# Designing a minibinder against a Comamonadaceae MerR regulator

The target is a DNA-binding transcriptional MerR regulator from Comamonadaceae, possibly a single domain of it.

Target sequence: MRIGELARRTGTTPKALRLYEARGLLGTVARAGSYRQYGEQDVVQVQLIRQAQALGFRLSQLDGLNALHTPAGWTHIATLVATRRAAVARELERLQALAHELATLEAQLHTCDSHPLHLPCAA

Starting binder: EKKIIKKYAKKFEKFFKKIRKEYGPDDEELKKAQKEFKKLAKEAESKRALLILFNINFLFFLYKLGGLSDDIAKEGNKLYDEMKNQ

In silico complex, binder last:
Amino acid sequence: MRIGELARRTGTTPKALRLYEARGLLGTVARAGSYRQYGEQDVVQVQLIRQAQALGFRLSQLDGLNALHTPAGWTHIATLVATRRAAVARELERLQALAHELATLEAQLHTCDSHPLHLPCAA
Amino acid sequence: EKKIIKKYAKKFEKFFKKIRKEYGPDDEELKKAQKEFKKLAKEAESKRALLILFNINFLFFLYKLGGLSDDIAKEGNKLYDEMKNQ
Repeated sequence: MRIGELARRTGTTPKALRLYEARGLLGTVARAGSYRQYGEQDVVQVQLIRQAQALGFRLSQLDGLNALHTPAGWTHIATLVATRRAAVARELERLQALAHELATLEAQLHTCDSHPLHLPCAA
Repeated sequence: EKKIIKKYAKKFEKFFKKIRKEYGPDDEELKKAQKEFKKLAKEAESKRALLILFNINFLFFLYKLGGLSDDIAKEGNKLYDEMKNQ
């Protein structure tokens, strides 16, 4: 199949597919004359890249996907997942702290609505 | 959605078992990969996690079997899409 059909099949764009190829994430792409030819294995690869991106991985973090057929590749994937999980945990803590700050501010503003000329009115 | 995840974990395992028995019945690495997939798929808690595990293991099978026919790759991609559209 050509790049346009692969993009439609996988819900992406030809521009994104060329970027994946440039980063070595699609392997060597066969050609028919001057045109790139893609197969069903490329559908599998692109779907995996897109699911990883949905989990928040950047393309620079996916260079190990080509080694999935090795024990080192499995260890690499486990490390990538653990690292991403730790990053998400840190962001969750940050967002929880921010939510607390906003709740405190909201309470102060409602108290000040009772006393518009004296801010902060009650703590 | 747990019910759908369990349904497709079984379908995906059957797909890999079928391929291994037909194209690599004595390949110990494929036997190991099938067993590991079964364990991981049973513990999957989301549709996305199961689909990722499926394609990781699917790429491993495609590599070890020296580029399976487009018909087998189409069968696997059909199962992927079937679950994705649940």

All structures and binding effects here are computer predictions, not measurements.

## Around the target's Val44 and Glu40

Problem: Binder Asn55, in helix 3, hydrogen-bonds to the backbone of target Val44 and rests against Val44 and Leu48. Is N55L a better binder, a worse binder, or equivalent?

Solution: Better, as predicted. Leucine loses the hydrogen bond, keeps the packing and adds target Gln47. This greasy patch probably favors a nonpolar side chain. The mutant becomes our reference, the best design so far.

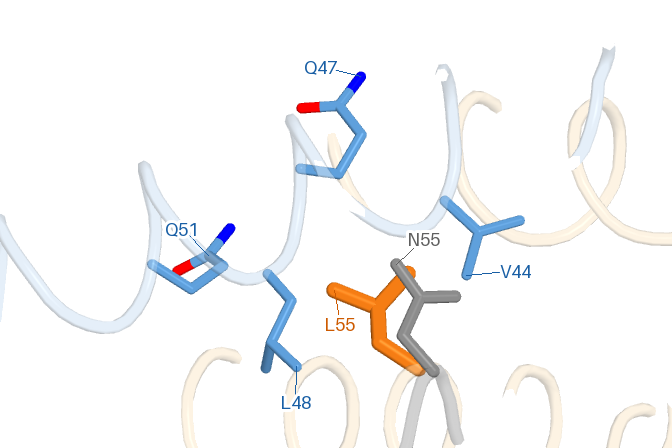
N55L beside target Val44, Gln47, Leu48 and Gln51, with the old side chain gray, the new one orange and target residues blue. Each close-up shows one of several predicted models, with close polar atoms joined by dashes; some don't hold up in repeat predictions, and the text doesn't count them.

Problem: Binder Asn77, in helix 4, hydrogen-bonds to the side chain and backbone of target Glu40 and touches Val43. Would N77Y outcompete the reference?

Solution: No, it is predicted to lose badly. Tyrosine retains only Val43, the binder shifts, and its Lys74 leaves Glu40. The ring likely cannot replace the small amide's hydrogen bonds.

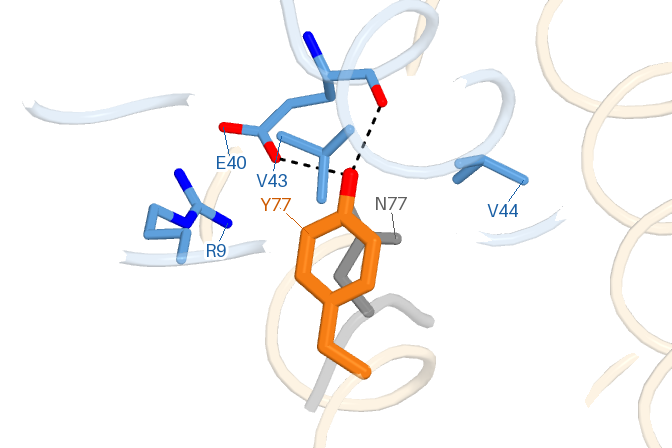
N77Y with target Arg9, Glu40, Val43 and Val44.

Problem: Binder Leu55 sits against target Val44, Gln47 and Leu48. Tighter or looser binding after L55I?

Solution: Looser, in the model. Isoleucine misses Val44, and binder Ile56 loses Leu48. It branches closer to the backbone than leucine, so shape seems to matter as well as greasiness.

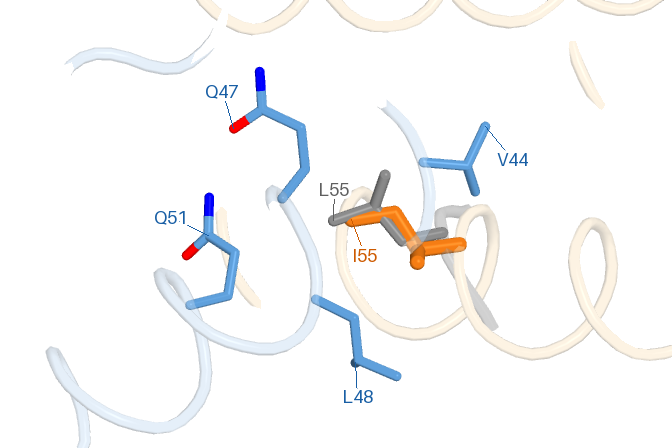
L55I with target Val44, Gln47, Leu48 and Gln51.

Problem: Binder Leu55 covers that same patch, while the binder's Asn57 and loop residue Leu68 make no lasting target contact. Is L55N/N57Q/L68I better, worse or equivalent?

Solution: Predicted binding is much worse. Asn55 loses target Gln47, and the other two positions stay out of contact. Undoing N55L probably contributes, though the contacts don't explain so large a drop.

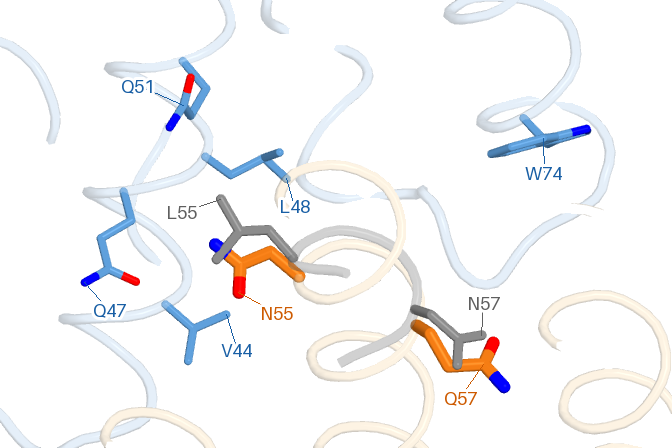
L55N and N57Q with target Val44, Gln47, Leu48, Gln51 and Trp74.

## The hydrophobic patch and its polar rim

Problem: Binder Ile56 touches target Leu48, Leu68 and Trp74, binder Leu62 touches Gln41, and binder Lys84 lies near the like-charged Arg50. Would I56L/L62W/K84E outcompete the reference?

Solution: Yes, the model suggests it would. Leu56 adds target Ile77, Trp62 adds Glu40 and a hydrogen bond to Gln41, and Glu84 forms a salt bridge with Arg50 and a hydrogen bond to Gln51. Binder Tyr63 also gains target Leu68 and a hydrogen bond to Gln45. Fuller packing and matched charges could both help, but no substitution can be credited alone. This is the new reference.

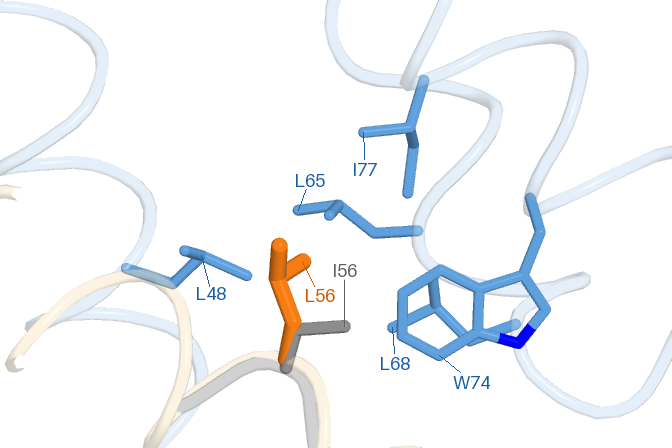
I56L with target Leu48, Leu65, Leu68, Trp74 and Ile77.

Problem: Binder Tyr80 leans on target Gln47 and hydrogen-bonds to Gln51. Tighter or looser after Y80N?

Solution: Neither, really: the predictions are about level, and the reference stays. Asparagine only grazes Gln47, suggesting that the tyrosine's contacts are dispensable here.

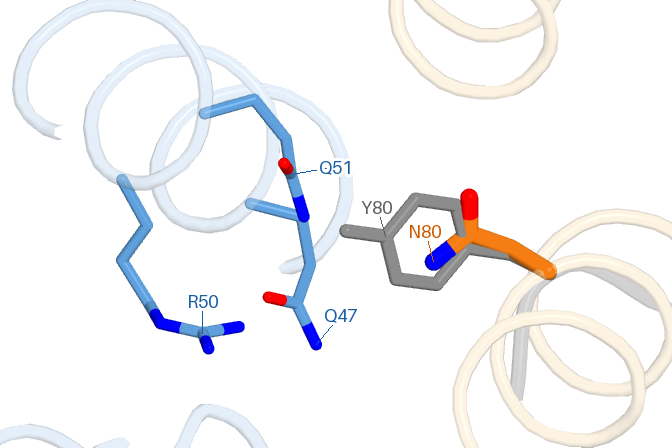
Y80N with target Gln47, Arg50 and Gln51.

Problem: In this reference, binder Asn77 still hydrogen-bonds to target Glu40 and touches Val43. Is N77Y now better, worse or equivalent?

Solution: Much worse, by prediction. Tyrosine touches Val43 and Gln47 and hydrogen-bonds to Gln47 and the Arg9 backbone. But the Glu40 bonds vanish, as does binder Tyr63's bond to Gln45. The new partners apparently don't compensate.

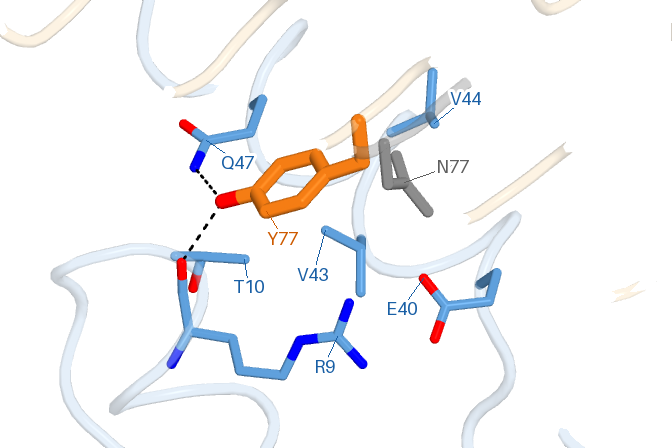
N77Y with target Arg9, Thr10, Glu40, Val43, Val44 and Gln47.

Problem: Binder Arg48 hydrogen-bonds to target Gln51 and touches target Leu55. Binder Leu59 meets Val44, Gln45 and Leu68, and Asn77 holds Glu40. Would R48V/L59V/N77S outcompete the reference?

Solution: No, it is expected to lose heavily. Val48 and Ser77 hardly reach the target, Val59 trades Val44 and Gln45 for Leu48, and binder Tyr63 loses Gln45 and Leu68. The shorter side chains likely leave gaps, though the blame can't be divided.

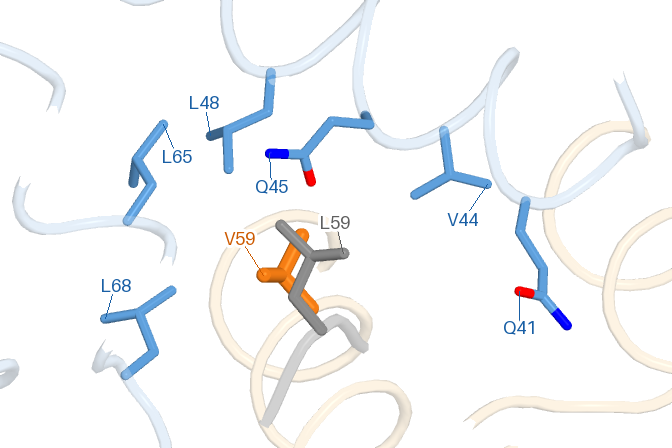
L59V with target Gln41, Val44, Gln45, Leu48, Leu65 and Leu68.

Problem: Binder Ile52 contacts target Gln51 and Leu55, binder Lys74 contacts Glu40, and binder Asp81 brushes Gln47. Tighter or looser after I52Y/K74Y/D81Q?

Solution: Far looser, in the model. Tyr52 adds target Leu48 and Ala52, Tyr74 keeps Glu40, and Gln81 hydrogen-bonds to the Arg9 backbone. Yet binder Leu59 and Tyr63 lose Gln45, and Trp62 loses its Gln41 bond. The extra bulk may unseat helix 3.

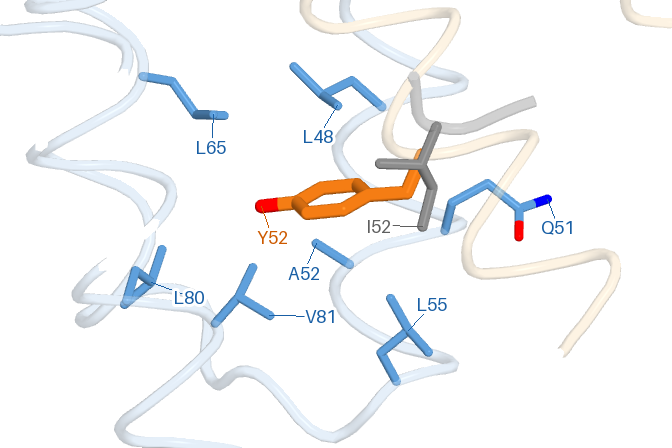
I52Y with target Leu48, Gln51, Ala52, Leu55, Leu65, Leu80 and Val81.

Problem: Binder Leu56 nestles among target Leu48, Leu68, Trp74 and Ile77. Is L56A better, worse or equivalent?

Solution: The prediction is worse. Alanine reaches only Trp74, binder Trp62 and Tyr63 lose their hydrogen bonds, and Tyr63 leaves Leu68. A methyl group is probably too small to fill this hollow.

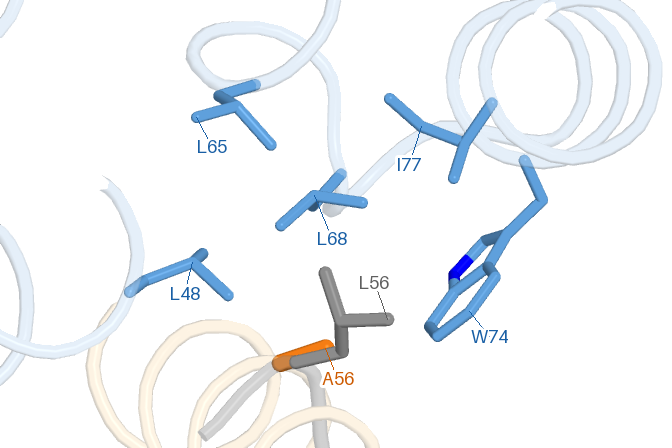
L56A with target Leu48, Leu65, Leu68, Trp74 and Ile77.

## Along binder helices 3 and 4

Problem: Binder Phe58 touches target Val44, Trp62 lies against Glu40 and hydrogen-bonds to Gln41, and Lys64 touches His69. Would F58A/W62F/K64E outcompete the reference?

Solution: No, it is predicted to fall far behind. The model cannot place it reliably, so there are no new contacts to read. Removing a ring, removing a hydrogen-bond donor and reversing a charge could each contribute.

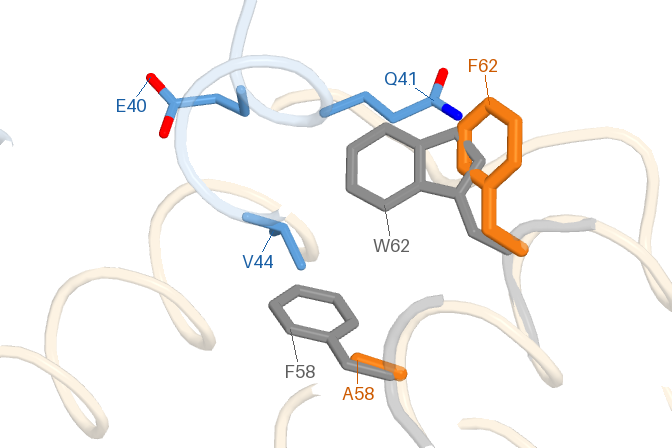
W62F and F58A laid onto the earlier design's pose, with target Glu40, Gln41 and Val44.

Problem: Binder Arg48 bonds to target Gln51, binder Leu55 covers Val44, Gln47 and Leu48, and binder Lys74 meets Glu40. Tighter or looser after R48P/L55I/K74P?

Solution: Much looser, by prediction, with no trustworthy binding arrangement. Proline lacks the backbone NH that helices use for hydrogen bonding, so both helices may suffer. L55I was also unfavorable alone.

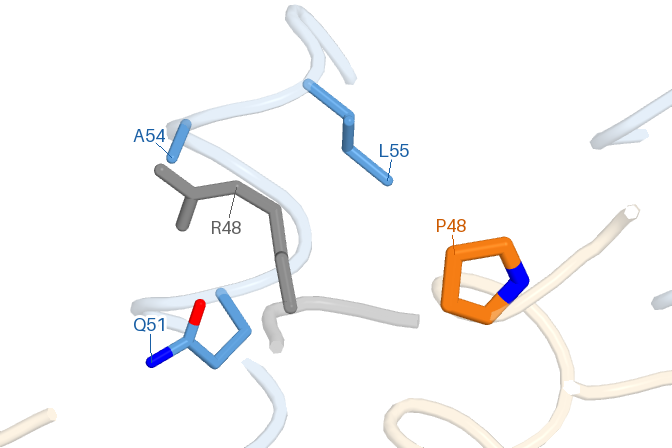
R48P laid onto the earlier design's pose, with target Gln51, Ala54 and Leu55.

Problem: Binder Asn77 holds target Glu40, Asp81 skims Gln47, and Glu84 pairs with Arg50 and Gln51. Is N77G/D81A/E84K better, worse or equivalent?

Solution: Far worse, and the predicted placement is uncertain. Plausibly, glycine forfeits the Glu40 bonds and loosens helix 4, while lysine restores the repulsion with Arg50.

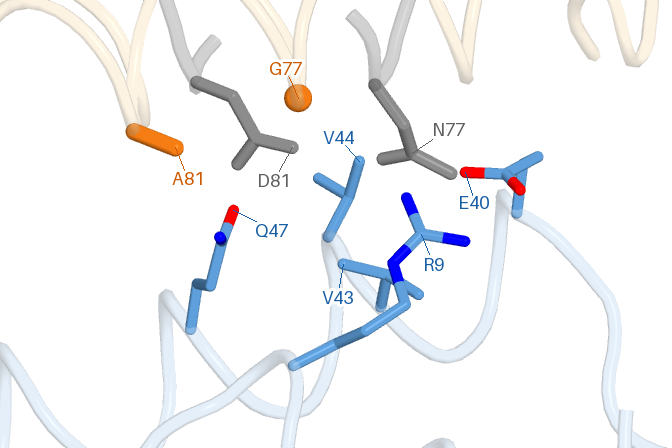
N77G and D81A with target Arg9, Glu40, Val43, Val44 and Gln47.

Problem: Binder Arg48 and Glu84 both hydrogen-bond to target Gln51, and Glu84 pairs with Arg50. Binder Phe60 touches target Leu68, His69 and Trp74. Would R48F/F60L/E84N outcompete the reference?

Solution: No, the model expects it to lose. Phe48 lies against target Gln51, Ala54 and Leu55 without a hydrogen bond, Leu60 misses His69, and Asn84 loses the salt bridge and merely brushes Gln51. Together these losses seem to outweigh the added packing.

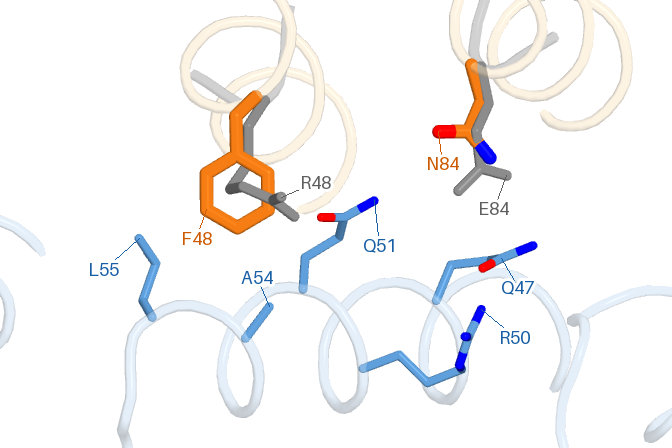
R48F and E84N with target Gln47, Arg50, Gln51, Ala54 and Leu55.

## Near the target's His69 and Trp74

Problem: Binder Lys64 rests against His69 in a target loop. Tighter or looser after K64D?

Solution: Far looser, as computed. Aspartate makes no lasting contact, binder Leu59 loses Gln45, and Tyr63 loses Gln45 and Leu68. Its short reach, negative charge or poor fit to helices may be responsible.

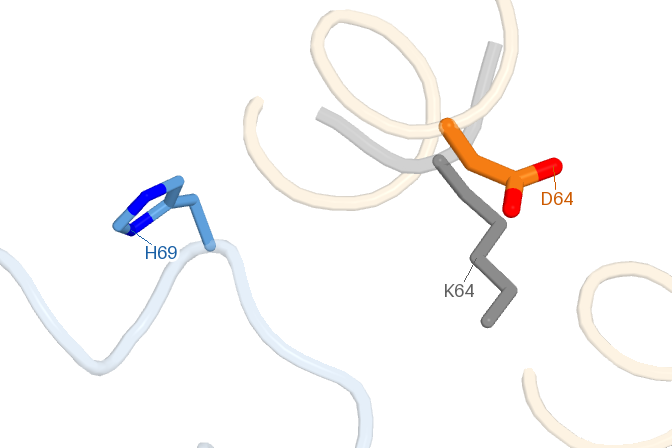
K64D with target His69.

Problem: Binder Asn57 only just reaches target Trp74. Is N57F better, worse or equivalent?

Solution: Predicted binding is better. Phenylalanine settles against Trp74, probably extending the hydrophobic interface with a ring-to-ring contact. This mutant becomes the reference.

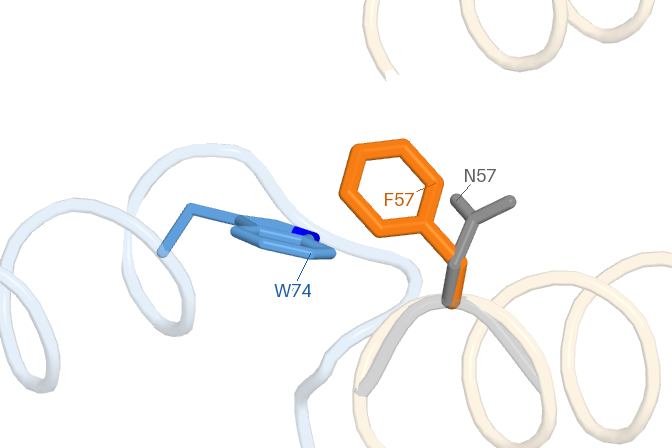
N57F with target Trp74.

Problem: Binder Leu59 fits against target Val44, Gln45 and Leu68. Would L59N outcompete the reference?

Solution: No, it is predicted to lose. Asparagine hydrogen-bonds to Gln41 but gives up that packing. Binder Phe60 also loses Trp74, and Tyr63 loses Asn66 and its Gln45 bond. A polar amide seems a poor substitute in this largely greasy spot.

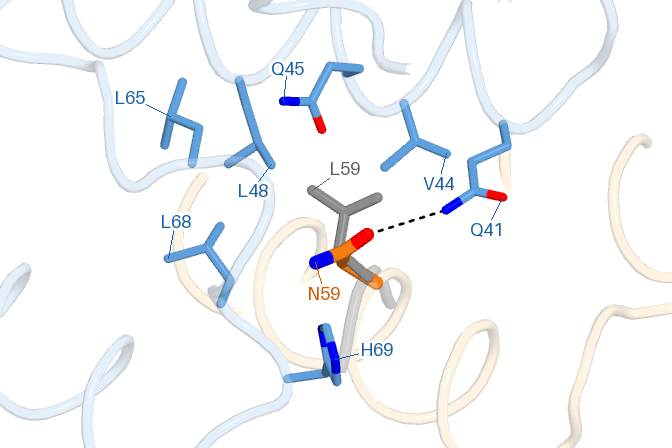
L59N with target Gln41, Val44, Gln45, Leu48, Leu65, Leu68 and His69.

## What the target wants

The best design carries N55L/I56L/N57F/L62W/K84E. It is predicted to bind far better than the starting binder, with a confidently modelled interface.

Final binder: EKKIIKKYAKKFEKFFKKIRKEYGPDDEELKKAQKEFKKLAKEAESKRALLILFLLFFLFFWYKLGGLSDDIAKEGNKLYDEMENQ

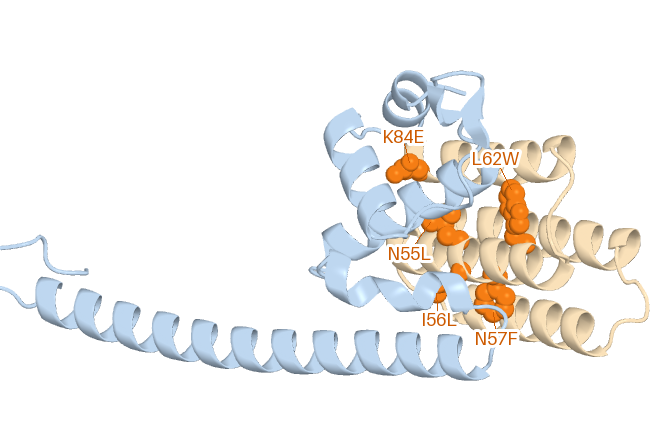
The final complex, with the target pale blue, the binder pale orange and side chains that differ from the start as orange spheres.

The predictions favor a well-fitted hydrophobic face on binder helix 3, covering target Val44, Leu48, Leu68 and Trp74. That means leucine at binder positions 55 and 59, a large aliphatic side chain at 56, and phenylalanine at 57.

Around this face, they favor keeping binder Asn77 for its hydrogen bonds to target Glu40, and Lys64 over aspartate. Binder Trp62 against Gln41 and Glu84 opposite Arg50 look useful, though neither is tested alone. Binder Tyr63's bond to Gln45 disappears in many weaker mutants, while Tyr80 appears replaceable.

The predictions argue against isoleucine at 55, alanine at 56, asparagine at 55 or 59, and tyrosine at 77. Combined substitutions also caution against helical prolines and a positive charge facing Arg50. New contacts tend not to pay when they displace the established ones.